# Side-chain choices in a nanobody against ATP synthase epsilon

The target was the ATP synthase epsilon chain from Actinomycetota.

Target sequence: MAELNVEIVAVDRNIWSGTAKFLFTRTTVGEIGILPRHIPLVAQLVDDAMVRVEREGEKDLRIAVDGGFLSVTEEGVSILAESAEFESEIDEAAAKQDSESDDPRIAARGRARLRAVGAID

Starting nanobody, numbered sequentially along the chain: QVQLVESGGGLVQAGGSLRLSCAASGFTYPIYLVAWYRQAPGKEREWVAAITSDSGITKYADSVKGRFTISRDNAKNTVYLQMNSLKPEDTAVYYCYVTSNRSYWGQGTQVTVSA

The two are predicted to dock like this:
Amino acid sequence: MAELNVEIVAVDRNIWSGTAKFLFTRTTVGEIGILPRHIPLVAQLVDDAMVRVEREGEKDLRIAVDGGFLSVTEEGVSILAESAEFESEIDEAAAKQDSESDDPRIAARGRARLRAVGAID
Amino acid sequence: QVQLVESGGGLVQAGGSLRLSCAASGFTYPIYLVAWYRQAPGKEREWVAAITSDSGITKYADSVKGRFTISRDNAKNTVYLQMNSLKPEDTAVYYCYVTSNRSYWGQGTQVTVSA
Repeated sequence: MAELNVEIVAVDRNIWSGTAKFLFTRTTVGEIGILPRHIPLVAQLVDDAMVRVEREGEKDLRIAVDGGFLSVTEEGVSILAESAEFESEIDEAAAKQDSESDDPRIAARGRARLRAVGAID
Repeated sequence: QVQLVESGGGLVQAGGSLRLSCAASGFTYPIYLVAWYRQAPGKEREWVAAITSDSGITKYADSVKGRFTISRDNAKNTVYLQMNSLKPEDTAVYYCYVTSNRSYWGQGTQVTVSA
């Protein structure tokens, strides 16, 4: 069975490493899905991106990502991000409050978190 | 044969500046991303700054924003990290990281910032 190696790296720590069937996210030029053996590329993630990692026989991982790059090589896919939070770590009420902030950076982080918990698209 | 040549490290007093260089050669596939990582003793390696090869889009760790600038000289196939207002906390081995068809690491250059 073909598998995709995934690394999600934030500043000062590796958030998660593992294998997946599929990775999905939104870049500045559109939504993209990565299957195993995808050709090499780099894309900039949107400021309010959510990354979805679909795994064999396990619940999808949903990660709010604050600023970063999607990087695909023959070795797999990496997300290089300023910060990242798993769905399970997110306080939805706090994310909703952040999404309404006058500070665009805080608002984008709030939206990414809301997307990760499934509160918005 | 792929080569990454890092240079520009050294000893500097706090508040000072250094410019690191990463010269890339021998690639037969396009380079997509160049980044700088650093590793202080007893800590995990962390990324510091990144630049895309085609569009020149840059991103920085919060700890270095406003002090460090990553740039590219396309004519020389070289990426620079200008480090200003250095702090003792910036002391680390700095590594060049390049993605192409695979990912590649340089051997590292030591930066030491004395108080």

All structures and binding effects were computed, not measured, and may be mistaken.

## The hydrophobic surface at target V42 and F69

The first candidate combined A50→Y in CDR2 with T99→N in CDR3. Binder A50 had rested against target F69, and binder T99 against target T73. The pair was predicted to weaken binding greatly, and the starting design was kept. No reliable model of the complex emerged. A tyrosine ring may have been too bulky beside F69, but either substitution could have been responsible.

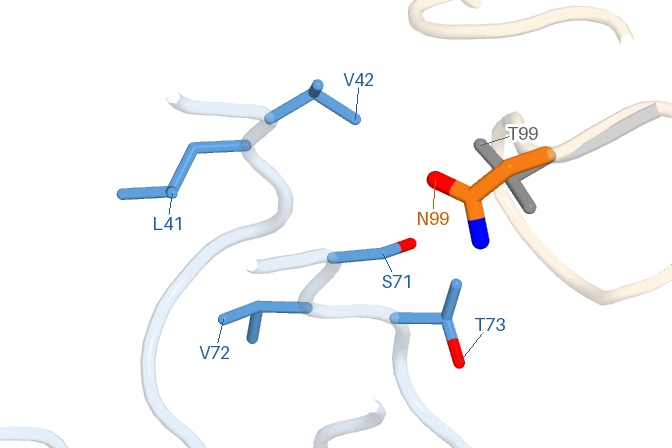
T99→N near target S71, V72 and T73, with the old side chain gray, the new one orange and target residues blue. Here and below, any dashes link polar atoms that lie close in one sampled model; the discussion ignores those that don't recur across predictions.

Next came Y32→L in CDR1, where tyrosine had covered target P40, L41 and V42, together with I57→V in CDR2, where isoleucine had touched target Q44 and F69. The predicted call against the starting design: better, and both were carried forward. The smaller side chains kept the same partners, while binder Y29 gained contact with target P40 and binder N101 gained a hydrogen bond to target E74. Less bulk may have let the loops settle closer, though neither substitution could be credited alone.

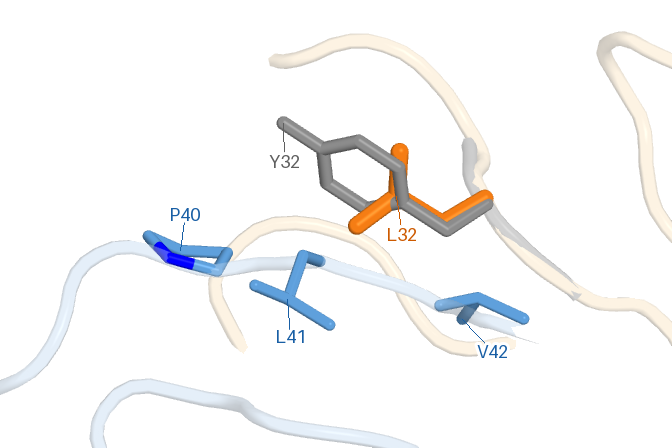
Y32→L beside target P40, L41 and V42.

L32→V then shortened the leucine lying against target P40, L41 and V42. Its computed effect on binding, judged against the best design so far, was a large reduction, so leucine stayed. The nanobody could not be placed with confidence. Valine, shorter and branched close to the backbone, probably fitted this patch poorly.

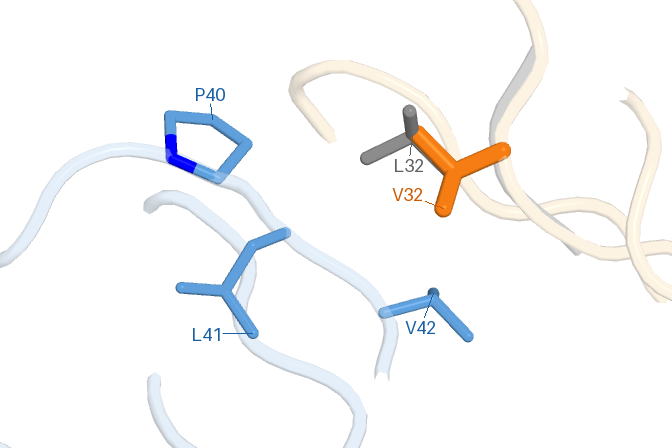
L32→V beside target P40, L41 and V42.

A50→V enlarged the alanine that touched target F69. Calculations indicated that it favored complex formation, and it joined the best design so far. Valine still met F69, although binder K59 lost its contact with target Q44. A modest gain in nonpolar bulk plausibly filled the space beside the aromatic ring without crowding it.

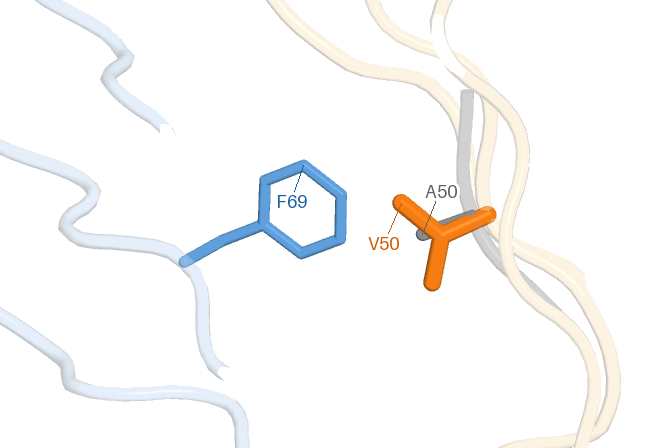
A50→V beside target F69.

## The CDR loops and the edges of the interface

D54→G removed a CDR2 side chain that had no consistent contact with the target. It was predicted to weaken binding sharply and was dropped. Glycine made no lasting contact either, but the nanobody shifted, and its framework W47 lost contact with target E82. Local contacts did not explain this; glycine's flexibility may have altered the loop.

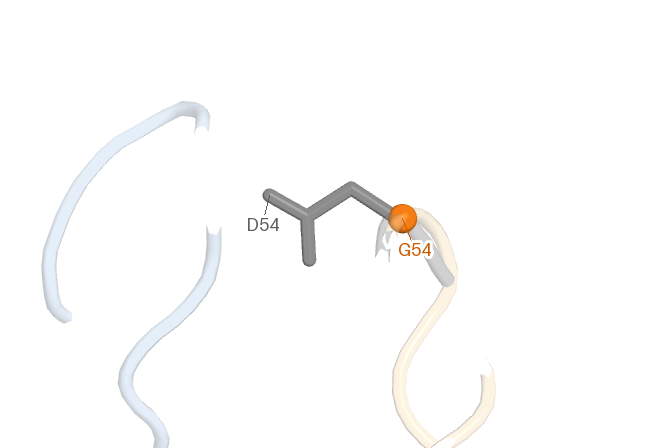
D54→G, with no target residue near enough to be drawn.

S100→R replaced a CDR3 serine that only grazed target P40, V72 and T73. The modelled verdict: far worse, so serine remained. No dependable binding arrangement was found. Light contact need not mean spare room, and the long, charged arginine may not have fitted.

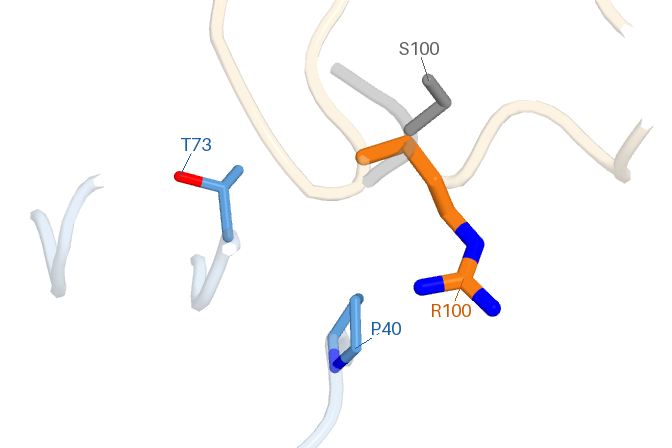
S100→R near target P40 and T73.

R102→Q removed the charge from a CDR3 residue that lay against target E75 and formed a salt bridge with it. Relative to the best design so far, the expected effect was a large loss of binding, and arginine was retained. Glutamine merely brushed target T73, E74 and E75, and binder N101 lost a hydrogen bond to E74. This acidic loop appeared to favor a positively charged partner.

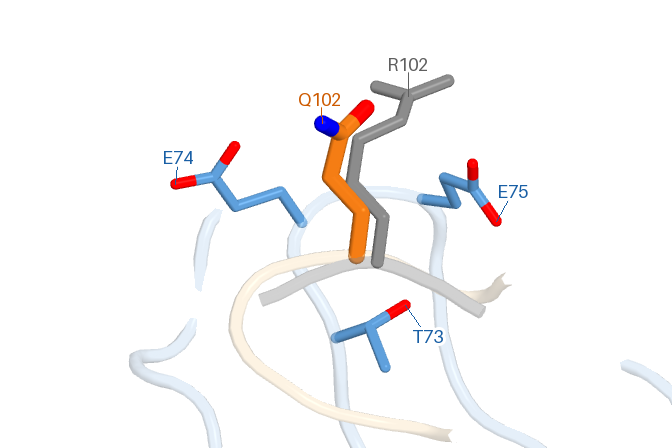
R102→Q beside target T73, E74 and E75.

Another candidate paired L32→I with V57→A. The leucine had contacted target P40, L41 and V42, and the valine target F69. Calculations indicated that the pair strongly disfavored complex formation, and neither was kept. Both new residues retained those partners, but binder Y29 lost target P40. Isoleucine shares valine's branching near the backbone, which might have suited position 32 poorly, or alanine might have covered too little of F69.

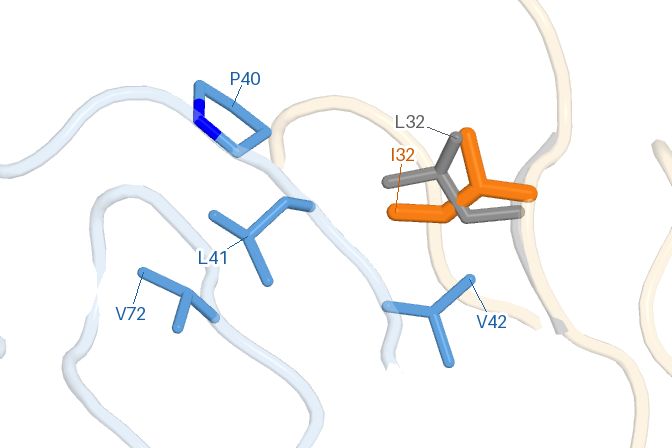
L32→I among target P40, L41, V42 and V72.

## Polar side chains facing target E75 and F69

S103→R changed a CDR3 serine that had hydrogen bonds to target E75, including one through the backbone. It was predicted to strengthen binding and was carried forward. Arginine preserved the backbone bond, lay along target T73 and E75, hydrogen-bonded to target T73 and S78, and formed a salt bridge with target E7. Its length and charged tip probably let it engage strand residues beyond serine's reach.

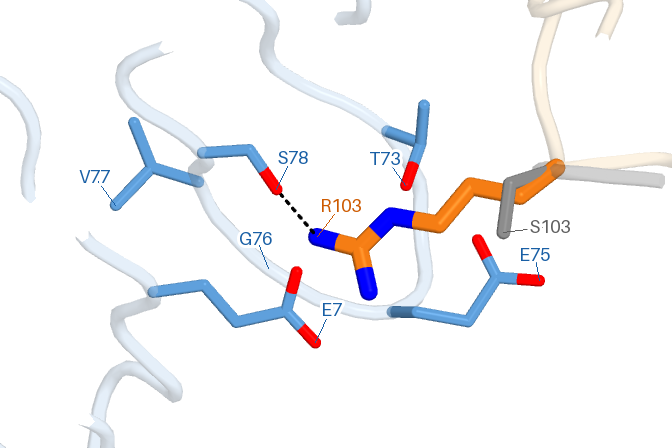
S103→R with target E7, T73, E75 and S78.

K59→E reversed the charge of a CDR2 lysine that leaned on target F69. The computed call: far worse, and lysine stayed. The bound orientation became uncertain. Glutamate offered less hydrocarbon to the ring and may also have been repelled by nearby target E82.

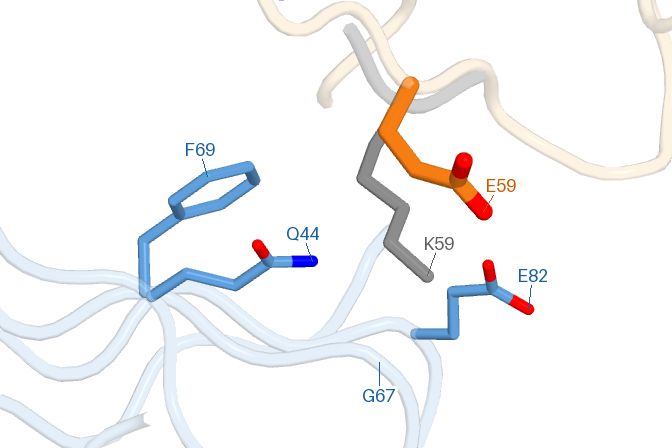
K59→E near target Q44, G67, F69 and E82.

R103→Y put an aromatic ring in place of the arginine that engaged target E7, T73, E75 and S78. Against the best design so far, the predicted effect was a steep reduction in binding, so arginine was kept. No trustworthy complex was obtained. Tyrosine could not supply the salt bridge, which suggested that size alone was insufficient here.

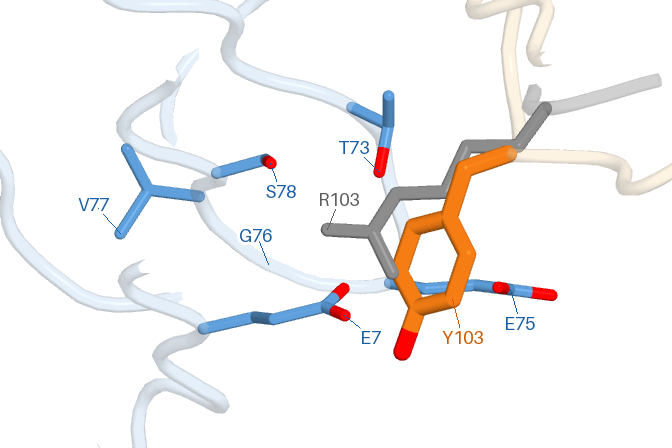
R103→Y near target E7, T73, E75 and S78.

## CDR1 against target V42

L33→K introduced a charge where binder leucine had rested on target V42. Calculations indicated that this heavily disfavored complex formation, and it was discarded. The nanobody had no well-defined placement. The likely cost was stripping water from a charged amine next to a nonpolar surface.

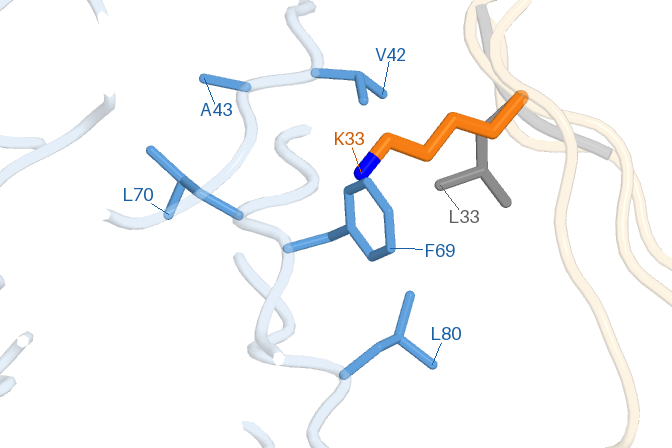
L33→K near target V42, F69 and L80.

L33→I exchanged the same leucine on target V42 for its isomer. This was predicted to weaken binding greatly, and leucine again remained. Isoleucine still touched V42, but binder W47 lost its backbone-to-backbone hydrogen bond with target V11. The different branching may have nudged the framework out of alignment, even with size and hydrophobicity conserved.

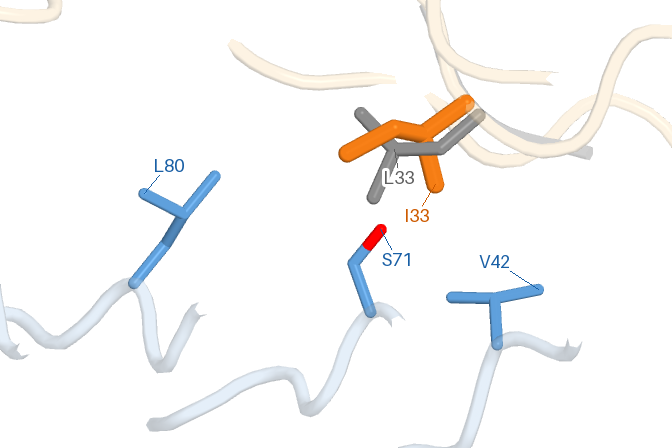
L33→I near target V42, S71 and L80.

## The target's acidic loop and nearby P40

N101→D was combined with R103→S. Binder N101 had touched and hydrogen-bonded to target E74, while binder R103 had engaged target E7, T73, E75 and S78. The predicted call: worse, so neither was adopted. Aspartate kept the bond between backbones but brought a negative charge close to E74. Serine bonded only to E75, and binder R102 no longer lay against E74. Undoing the earlier gain at position 103 probably contributed, while any cost of charge repulsion was not isolated.

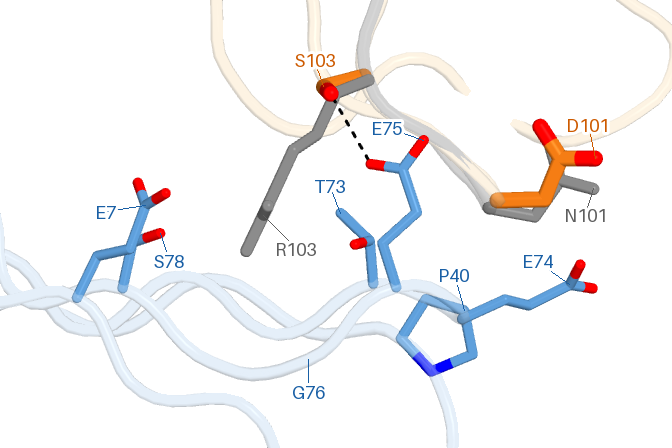
N101→D and R103→S near target E7, T73, E74, E75 and S78.

R102→P replaced an arginine that by now formed salt bridges with both target E74 and E75. Its modelled effect, compared with the best design so far, was a large drop in binding, and it was set aside. No convincing bound structure resulted. Like glutamine, proline removed the positive charge, a plausible shared cause, and its ring may also have distorted CDR3.

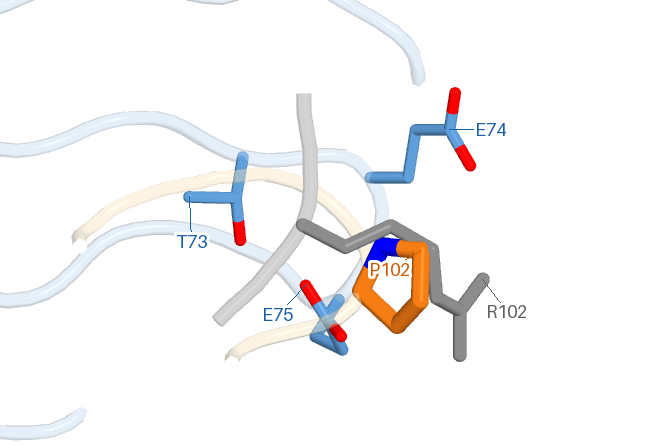
R102→P near target T73, E74 and E75.

K59→D and R103→H together altered the lysine on target F69 and the arginine spanning target E7, T73, E75 and S78. Calculations indicated that they strongly disfavored complex formation, and both were dropped. New contacts could not be assigned reliably. Either could have been at fault: aspartate repeated the earlier charge reversal at position 59, while histidine, shorter and mostly neutral, was unlikely to reproduce the bridge to E7.

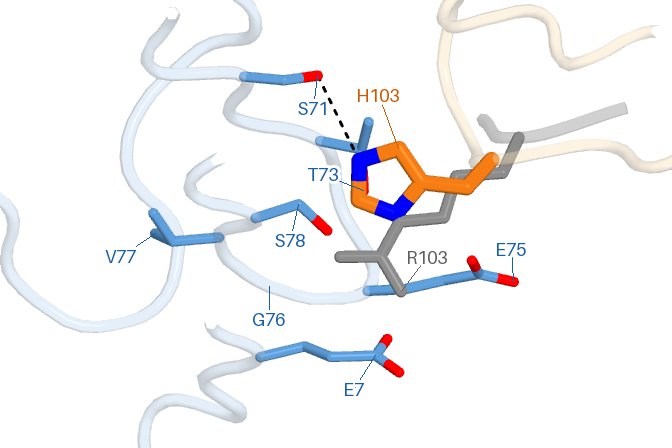
R103→H near target E7, T73, E75 and S78.

Y29→R replaced the CDR1 tyrosine that sat against target P40. It was predicted to weaken binding, and tyrosine was kept. Arginine found no persistent partner on the target. Aromatic rings pack well against proline, so losing that contact was the likely cause.

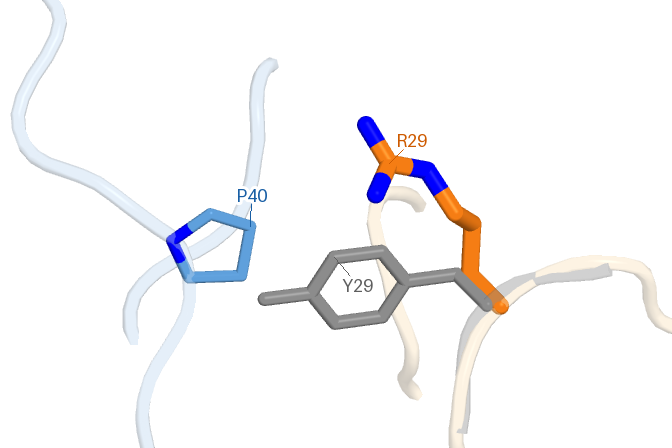
Y29→R near target P40.

## The interface as a whole

The best design overall carried Y32→L, A50→V, I57→V and S103→R. It was predicted to bind far better than the starting nanobody, with a confidently modelled interface.

Final sequence: QVQLVESGGGLVQAGGSLRLSCAASGFTYPILLVAWYRQAPGKEREWVAVITSDSGVTKYADSVKGRFTISRDNAKNTVYLQMNSLKPEDTAVYYCYVTSNRRYWGQGTQVTVSA

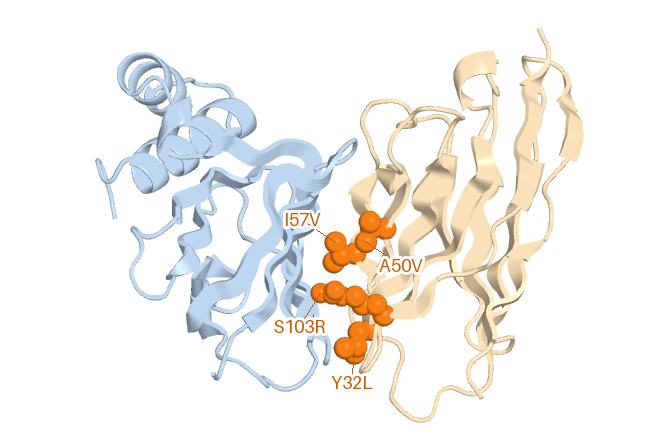
The final complex, with the target pale blue, the binder pale orange and side chains differing from the start as orange spheres.

On the target's P40 to V42 patch, the predictions favored an aromatic residue at binder position 29 and leucines at 32 and 33. Around target F69, they favored compact valines at binder positions 50 and 57 and lysine at 59, alongside the unchanged T52.

At the target's acidic residues, they favored long, positive side chains: binder R102 for target E74 and E75, and binder R103 for target E7, with the neutral binder N101 hydrogen-bonding to E74. Framework W47 against target V11, A81 and E82, and framework K65 paired with E82, also formed part of the modelled interface but were never varied.

The predictions argued against acidic residues at binder position 59, loss of arginine at 102 or 103, branching near the backbone at 32 or 33, and glycine at 54. Positive charge was favored where it could reach a target carboxylate, and disfavored at binder positions 29, 33 and 100.